# Mutating a nanobody against the archaeal DNA/RNA-binding protein Alba

Target, Alba: MSAQPSSIYIGKKPLLNYVLAAMINFNSGVDTVILKARGNMIGKAVDVARMVIERMLNTVKIEDIKIDSEFIEQEGGGKRRVSTIEITLKHELA

Starting nanobody, numbered sequentially along the chain: QVQLVESGGGLVQAGGSLRLSCAASGFTFKVWRMEWYRQAPGKEREGLAFISSNGHGTRYADSVKGRFTISRDNAKNTVYLQMNSLKPEDTAVYYCNVKLLLPELTLKDYWGQGTQVTVSA

Computed backbone of the complex, before any changes:
Amino acid sequence: MSAQPSSIYIGKKPLLNYVLAAMINFNSGVDTVILKARGNMIGKAVDVARMVIERMLNTVKIEDIKIDSEFIEQEGGGKRRVSTIEITLKHELA
Amino acid sequence: QVQLVESGGGLVQAGGSLRLSCAASGFTFKVWRMEWYRQAPGKEREGLAFISSNGHGTRYADSVKGRFTISRDNAKNTVYLQMNSLKPEDTAVYYCNVKLLLPELTLKDYWGQGTQVTVSA
């Protein structure tokens, strides 16, 4: 069997949209969800992770947190560095 | 109403096999993952296995890995647990479980009444 993780990119939609997406993945049987965010969305990714864990009745844990940076293109040319996060959530047998 | 009904339990000698069934109704079975648990007297309920909605993703507790196999038949709304090489420590009440996501983004557990498995030495 192939256990492909689902990636959810955190953006400007309401917080609960991302929580719902993660919970739907886990309830269908996906065992790994990766929350990805950058810049000012990083705090929101942490909020999504914590809400998913609470709402999944402690059947989901944070397996890994990866922080890094990347360059993004600015309007008018040039680049700026932004912080990135990947939060790996893993379903476990309770 | 959600119903889960386990069957197939009984008395079996060590080294033997049993196949448990769980008939499900009252929800859209084919879109939800299913799980098996057991509870021995004086012990906490322990998760044994789960199976993804399409039947291809499975995971097992270390205590049963290699001996138990979870499967499902979405046409019959039934999940199975094939138990081989049974040991006296497998003696327990076996439960199937579904965790449904309710409209409030609230996860709710549903359990069957359980089926007794007794493994004699």
């Amino acid at each position: 069997m192939s256990a492909q993780p689902s990636s959810i990119y955190i953006g400007k939609k309401p917080l609960l949209n991302y929580v719902l997406a993660a919970m739907i993945n886990f309830n269908s049987g996906v065992d790994t969800v990766i929350l990805k965010a950058r810049g000012n969305m990083i705090g929101k990714a942490v909020d999504v992770a914590r809400m998913v864990i609470e709402r999944m009745l402690n059947t989901v844990k944070i397996e890994d947190i990866k922080i890094d940076s990347e360059f993004i293109e600015q309007e008018g040319g040039g680049k700026r560095r932004v912080s990135t996060i990947e939060i790996t959530l893993k379903h476990e047998l309770a | 109403q959600v119903q889960l009904v386990e069957s197939g339990g009984g008395l079996v000698q060590a080294g033997g096999s049993l196949r448990l069934s769980c008939a499900a109704s009252g929800f859209t079975f084919k879109v939800w993952r299913m799980e098996w648990y057991r509870q021995a007297p004086g012990k906490e309920r322990e998760g044994l296995a789960f199976i993804s909605s399409n039947g291809h993703g499975t995971r097992y507790a270390d205590s049963v890995k290699g001996r138990f196999t979870i499967s499902r038949d979405n046409a019959k709304n039934t999940v199975y647990l094939q138990m081989n090489s049974l040991k006296p420590e497998d003696t327990a009440v076996y439960y199937c479980n579904v965790k449904l996501l309710l409209p409030e983004l609230t996860l709710k557990d549903y359990w069957g009444q359980g089926t007794q498995v007794t493994v004699s030495a």

All structures and binding effects described here were computed, not measured.

## Design 1: K99→L

The starting nanobody served as the first reference. Its K99, in CDR3, only grazed target N27 and T59. Mutation to leucine was predicted to weaken affinity greatly. No reliable binding pose emerged, and the lysine's faint contacts did not explain so large a loss.

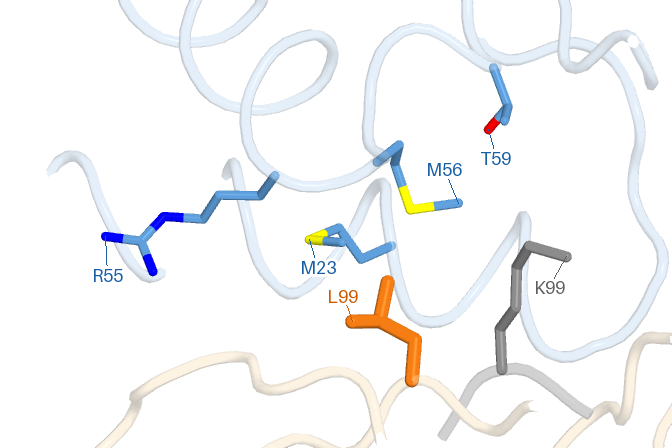
K99→L near target M23, R55, M56 and T59, with the old side chain gray, the new one orange and target residues blue. The close-ups each come from a single predicted structure, whose polar contacts are dashed; the description keeps to bonds found in a majority of the models.

## Design 2: L101→N, E104→Y and L105→Q

In CDR3, L101 rested on target M23, and L105 on target L16, L20 and R55. The backbones of E104 and L105 hydrogen-bonded to that arginine. Relative to the reference, the three mutations made a far poorer predicted binder, with no dependable pose. Putting polar amides against a hydrophobic helix was a plausible cause, though no mutation was tested alone.

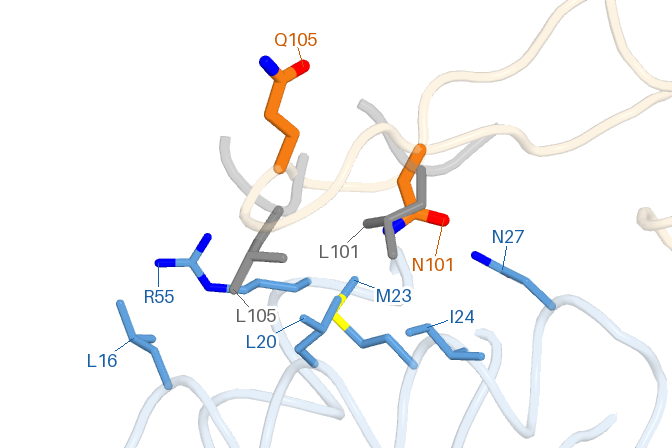
L105→Q and L101→N laid onto the earlier pose, with target L16, L20, M23 and R55.

## Design 3: L107→K

L107 in CDR3 lay against target M56 and L57. Lysine here was predicted to be a severe impairment. The complex could not be modelled with confidence, probably because a charged group is costly to bury between nonpolar side chains.

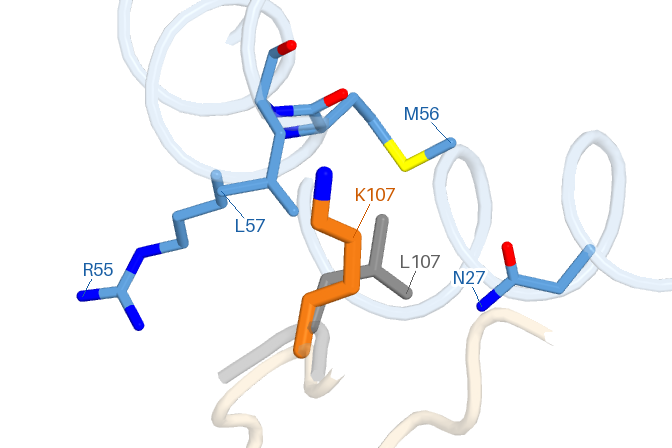
L107→K laid onto the earlier pose, with target N27, R55, M56 and L57.

## Design 4: K99→L and E104→S

Binder K99 brushed target N27 and T59, while binder E104 bonded to target R55 through its backbone. Against the reference, predicted binding was weaker, and the pose was uncertain. The loss was smaller than with K99→L alone, suggesting that the serine offset some of it.

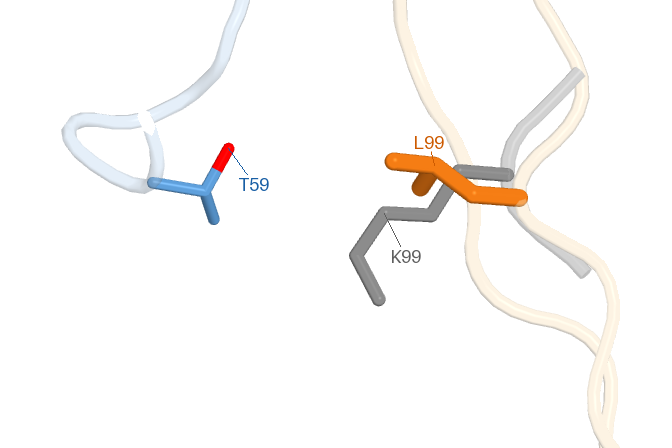
K99→L beside target T59.

## Design 5: F50→Y, S53→Q and L107→F

In CDR2, F50 leaned on target H91 and L93, and S53 hydrogen-bonded to target S28. In CDR3, L107 met target M56 and L57. In this variant, predicted recognition of Alba was poorer, and no trustworthy pose was found. All three side chains grew, so crowding was possible, but the blame could not be assigned to any one.

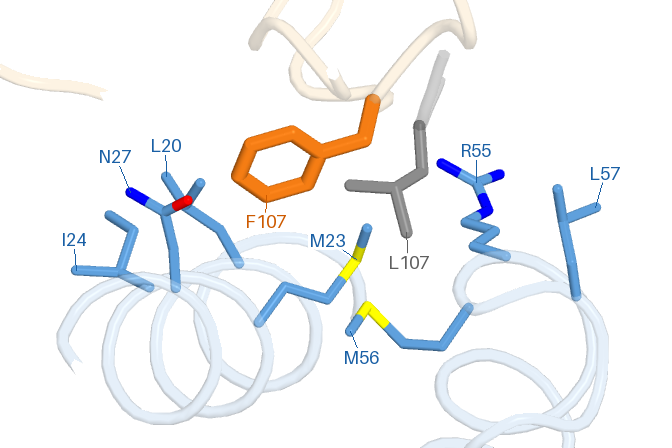
L107→F among target M23, N27, R55, M56 and L57.

## Design 6: S52→Y and L107→R

S52 in CDR2 sat against target G29, and binder L107 against target M56 and L57. Together, the mutations sharply lowered predicted affinity and left the pose unresolved. Arginine may have repeated the trouble with lysine at 107, and tyrosine may have been too bulky at 52.

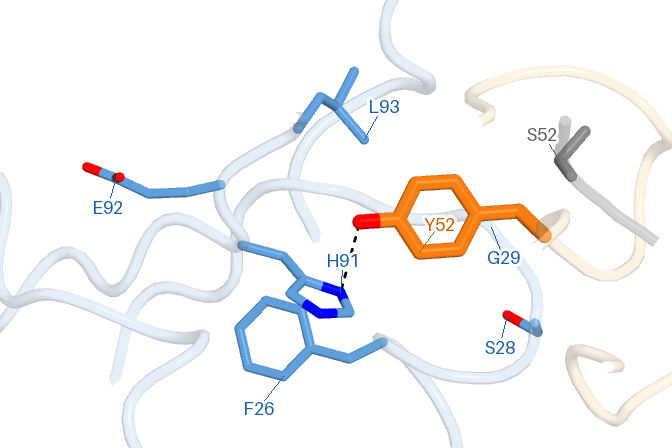
S52→Y with target F26, S28, G29 and H91.

## Design 7: F29→G, E104→S and T106→I

Binder F29 in CDR1 and T106 in CDR3 had no lasting contact with Alba, while E104 made its backbone bond to target R55. The three mutations produced a better predicted binder, which became the reference.

S104 kept the backbone bond, and I106 now pressed on target R55. The pose also shifted. Binder W32 gained contact with target M23 and I24 and a backbone hydrogen bond to target N27, while binder R33 lost its bonds to the backbone of target F26 and N27. Isoleucine plausibly suited the nonpolar stem of the arginine, but the gain belonged to the mutations as a set.

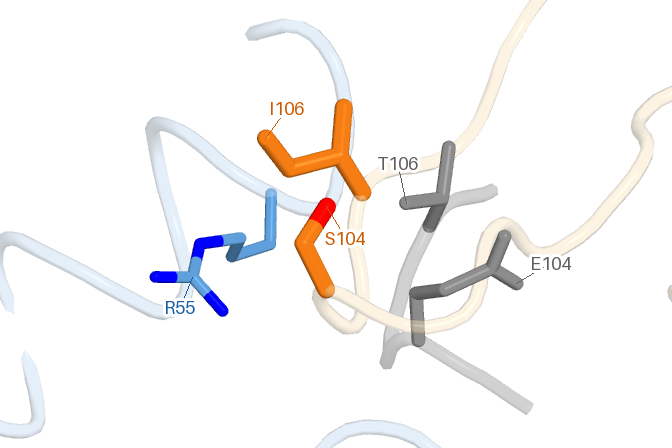
E104→S and T106→I beside target R55.

## Design 8: L107→W

In the new reference, binder L107 nestled among target M23, M56 and L57. Tryptophan was predicted to be a major impairment, and it gave no credible pose. Hydrophobicity alone was apparently not enough at this site, where a rigid double ring probably needed more room than was available.

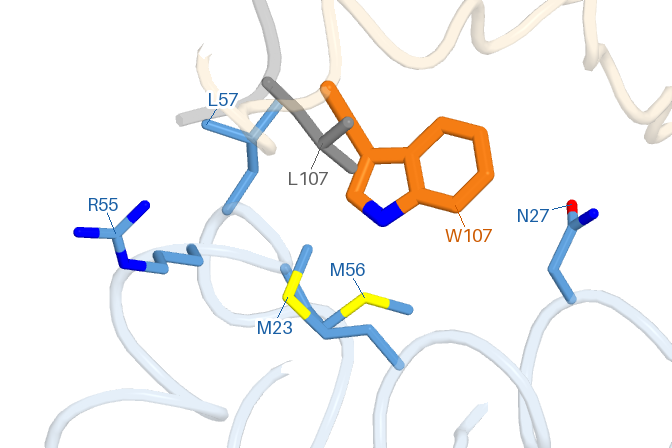
L107→W with target M23, N27, R55, M56 and L57.

## Design 9: L48→T

Framework residue L48 only skimmed target L93. Compared with the reference, the threonine variant was predicted to bind more weakly. T48 kept that faint contact, but binder W32 lost the contacts it had gained in design 7. New ones formed from binder R33, S52 and R59 to target T59, S28 and G29, respectively. A smaller, more polar framework residue may have changed how the loops were supported.

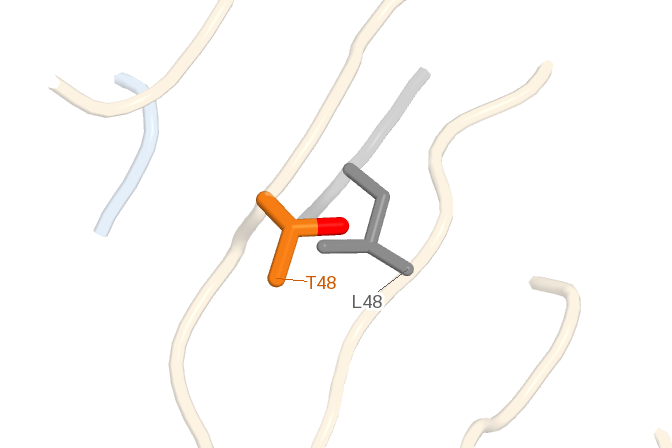
L48→T, with no target residue close enough to draw.

## Design 10: K30→Y

K30 in CDR1 made no persistent contact with Alba. In the tyrosine variant, predicted recognition was better, and the mutation was carried forward. Y30 made no persistent contact either, so the interface offered no explanation.

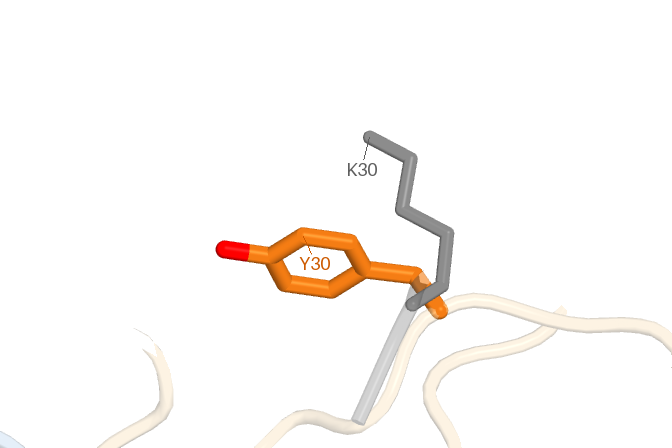
K30→Y, with no target residue within drawing range.

## Design 11: S53→G

Binder S53 by now lay only at the edge of target N27. Mutation to glycine improved predicted affinity and joined the reference. G53 stayed in the same light contact, and binder Y37 lost its contact with target A94. Neither accounted for the gain, though glycine's flexible backbone may have eased the CDR2 turn.

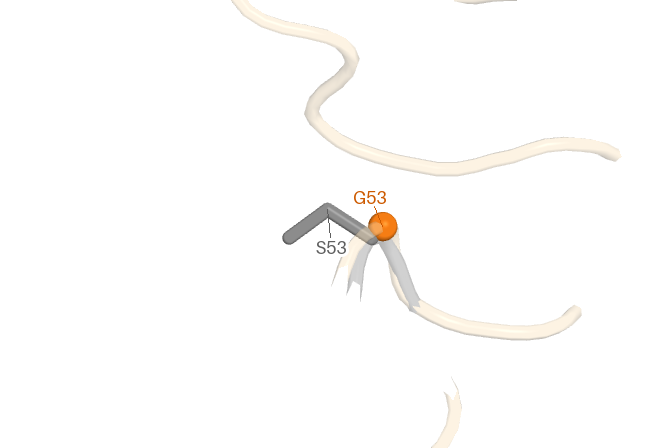
S53→G, with no target residue near enough to show.

## Design 12: S52→T

Binder S52 made only glancing contact with target N27. Relative to the reference, threonine made the nanobody a much poorer predicted binder, without a reliable pose. Threonine adds just a methyl group, but it branches next to the backbone. Along with design 6, this suggested that position 52 had little room to spare.

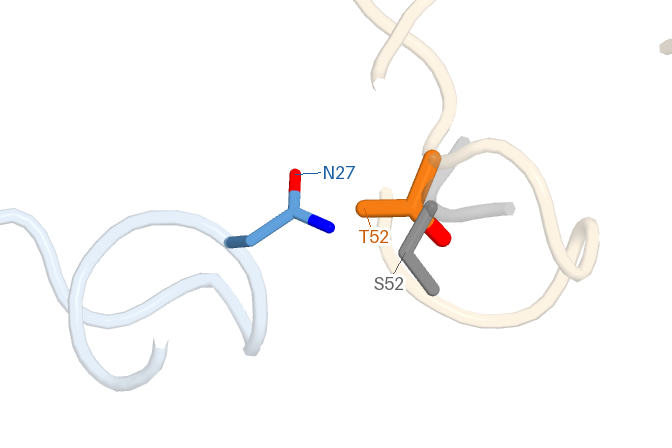
S52→T beside target N27.

## Design 13: L107→K

Binder L107 still sat against target M23, M56 and L57. On this reference, lysine was again predicted to impair binding severely, and no clear pose emerged. The same result in two backgrounds strengthened the inference that this nonpolar patch disfavored a charge.

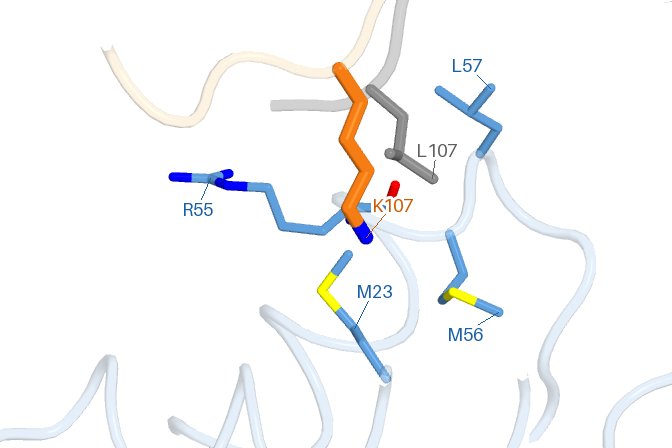
L107→K laid onto the earlier pose, with target M23, R55, M56 and L57.

## Design 14: K99→L

Binder K99 now rested on target L57. With leucine in its place, predicted binding was about equivalent, and the reference kept lysine. L99 only brushed target L57, while binder R33 gained contact with target N27. The same mutation had been very costly in design 1, so its effect evidently depended on the surrounding sequence or pose.

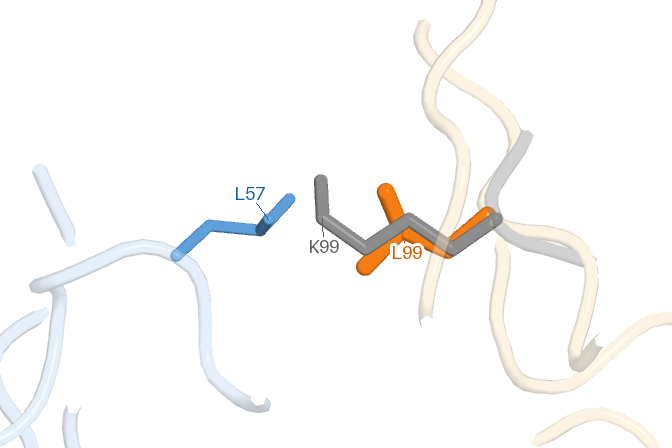
K99→L beside target L57.

## Design 15: K108→E

K108 in CDR3 had no stable partner on Alba. In the glutamate variant, predicted recognition was essentially intact, and the mutation was not adopted. E108 found no partner either, and binder L105 lost its backbone bond to target R55. The charge reversal was probably tolerated because the side chain stayed out of the interface.

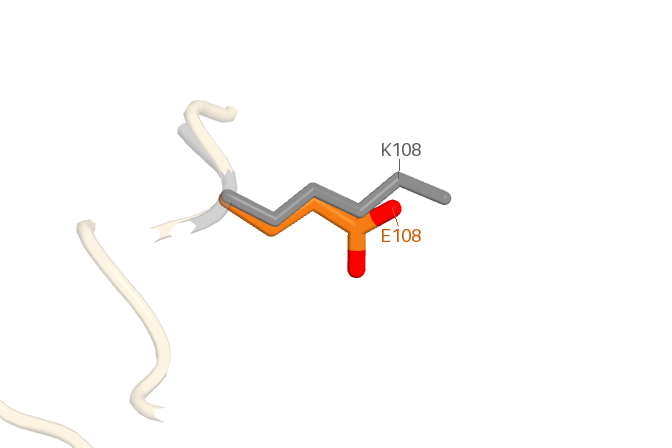
K108→E, with no target residue close enough to draw.

## Design 16: L105→E

Binder L105 covered target L16, V19, L20, M23 and R55, and its backbone bonded to the arginine. Glutamate weakened predicted affinity drastically. E105 kept the backbone bond and formed a salt bridge with target R55, but the hydrophobic packing disappeared. The ion pair apparently could not repay the loss of that nonpolar contact.

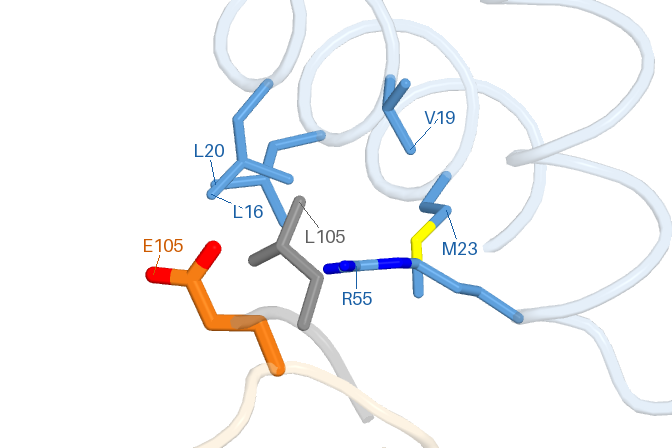
L105→E with target L16, V19, L20, M23 and R55.

## Design 17: E46→L

Framework residue E46 just reached target A94. Leucine gave a roughly equivalent predicted binder, so the reference stood. L46 had no steady contact with Alba, suggesting that the original touch had contributed little.

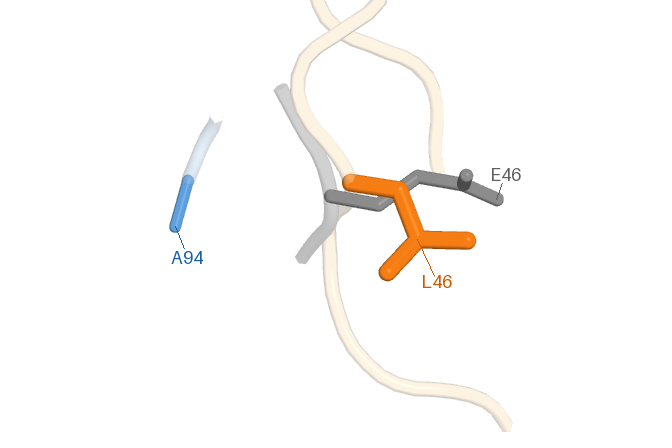
E46→L near target A94.

## Design 18: G47→D, L105→F and D109→L

Framework G47 grazed target L93 and A94. In CDR3, L105 covered target L16, V19, L20, M23 and R55, and D109 lightly touched target L57. The combination was predicted to be an impairment.

D47 settled against target L93 and A94, with a backbone-to-backbone hydrogen bond to the latter, and L109 remained peripheral. F105 still met target L16, L20 and M23 but lost V19 and R55, including the backbone bond. A poorer fit of the flat ring may have outweighed the new contacts, although the three effects were not separated.

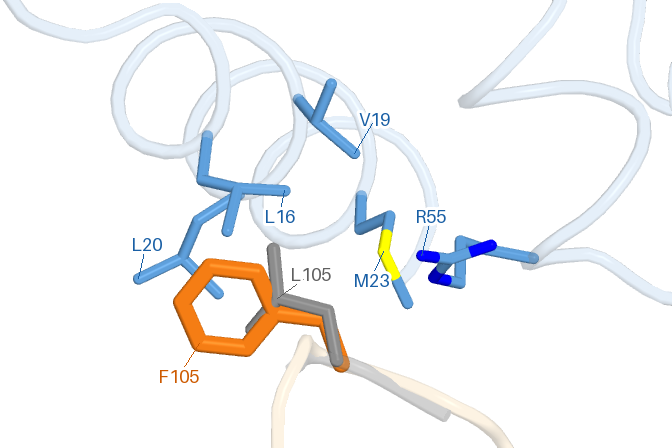
L105→F with target L16, V19, L20, M23 and R55.

## Design 19: S104→L and D109→S

Binder S104 hydrogen-bonded through its backbone to target R55, and binder D109 skimmed target L57. Against the reference, predicted binding was stronger, and both mutations were kept.

L104 preserved the backbone bond, and S109 made no lasting contact. Binder L105 lost its backbone bond to target R55, and binder L107 lost its packing against target L57, so the contacts did not explain the gain. Extra nonpolar surface or the removal of a charge near the interface might have helped.

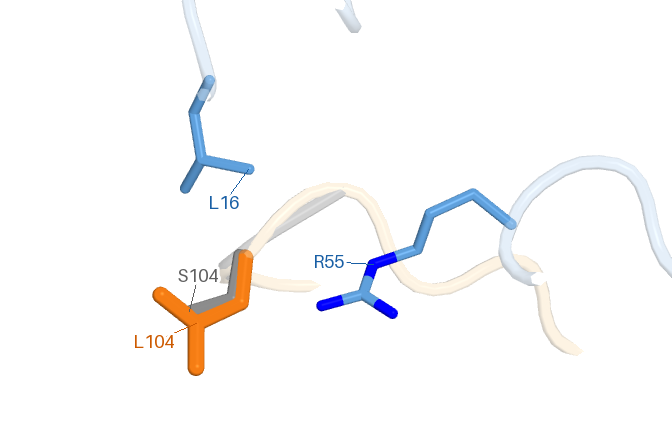
S104→L near target L16 and R55.

## The best design

Design 19 was the best overall and was predicted to bind far better than the starting nanobody, with a confidently modelled interface. It carried F29→G, K30→Y, S53→G, E104→L, T106→I and D109→S.

Its sequence: QVQLVESGGGLVQAGGSLRLSCAASGFTGYVWRMEWYRQAPGKEREGLAFISGNGHGTRYADSVKGRFTISRDNAKNTVYLQMNSLKPEDTAVYYCNVKLLLPLLILKSYWGQGTQVTVSA

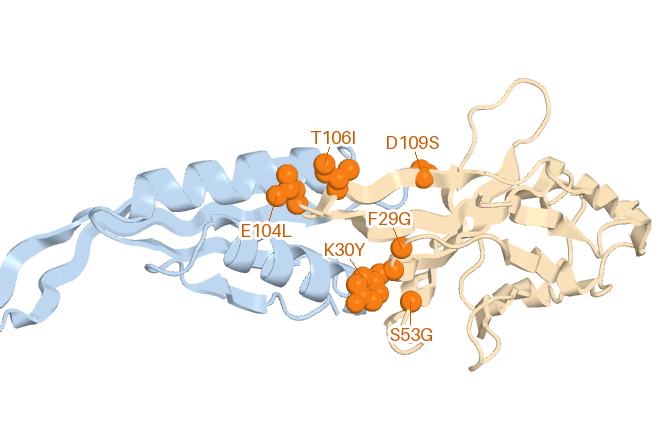
The final complex, with Alba pale blue, the nanobody pale orange and the side chains that differ from the start as orange spheres.

## What Alba wanted from a binder

The predictions favored aliphatic CDR3 side chains against Alba's helices. Binder L105 covered target L16, V19, L20, M23 and R55, with binder L107 on target M23 and binder I106 on target R55. Every design that replaced leucine at 105 or 107 fared worse, whether the newcomer was charged, polar or aromatic. Position 104 bonded to target R55 through its backbone and did so as glutamate, serine or leucine.

The rest of the modelled interface combined aromatic packing with hydrogen bonds. Binder W32 lay on target M23, I24 and N27, and both it and binder R33 hydrogen-bonded to that asparagine. Binder F50 met target N27 and L93, binder R59 bonded to target H91, and binder K99 rested on target L57. W32, R33 and R59 were never mutated, so their importance was inferred from contacts alone.

Away from the main contacts, the predictions favored small residues at binder positions 52 and 53, tyrosine at 30 and leucine over threonine at 48. They argued most strongly against enlarging S52, putting a positive charge or tryptophan at 107, and trading the hydrophobic contacts of L105 for a salt bridge.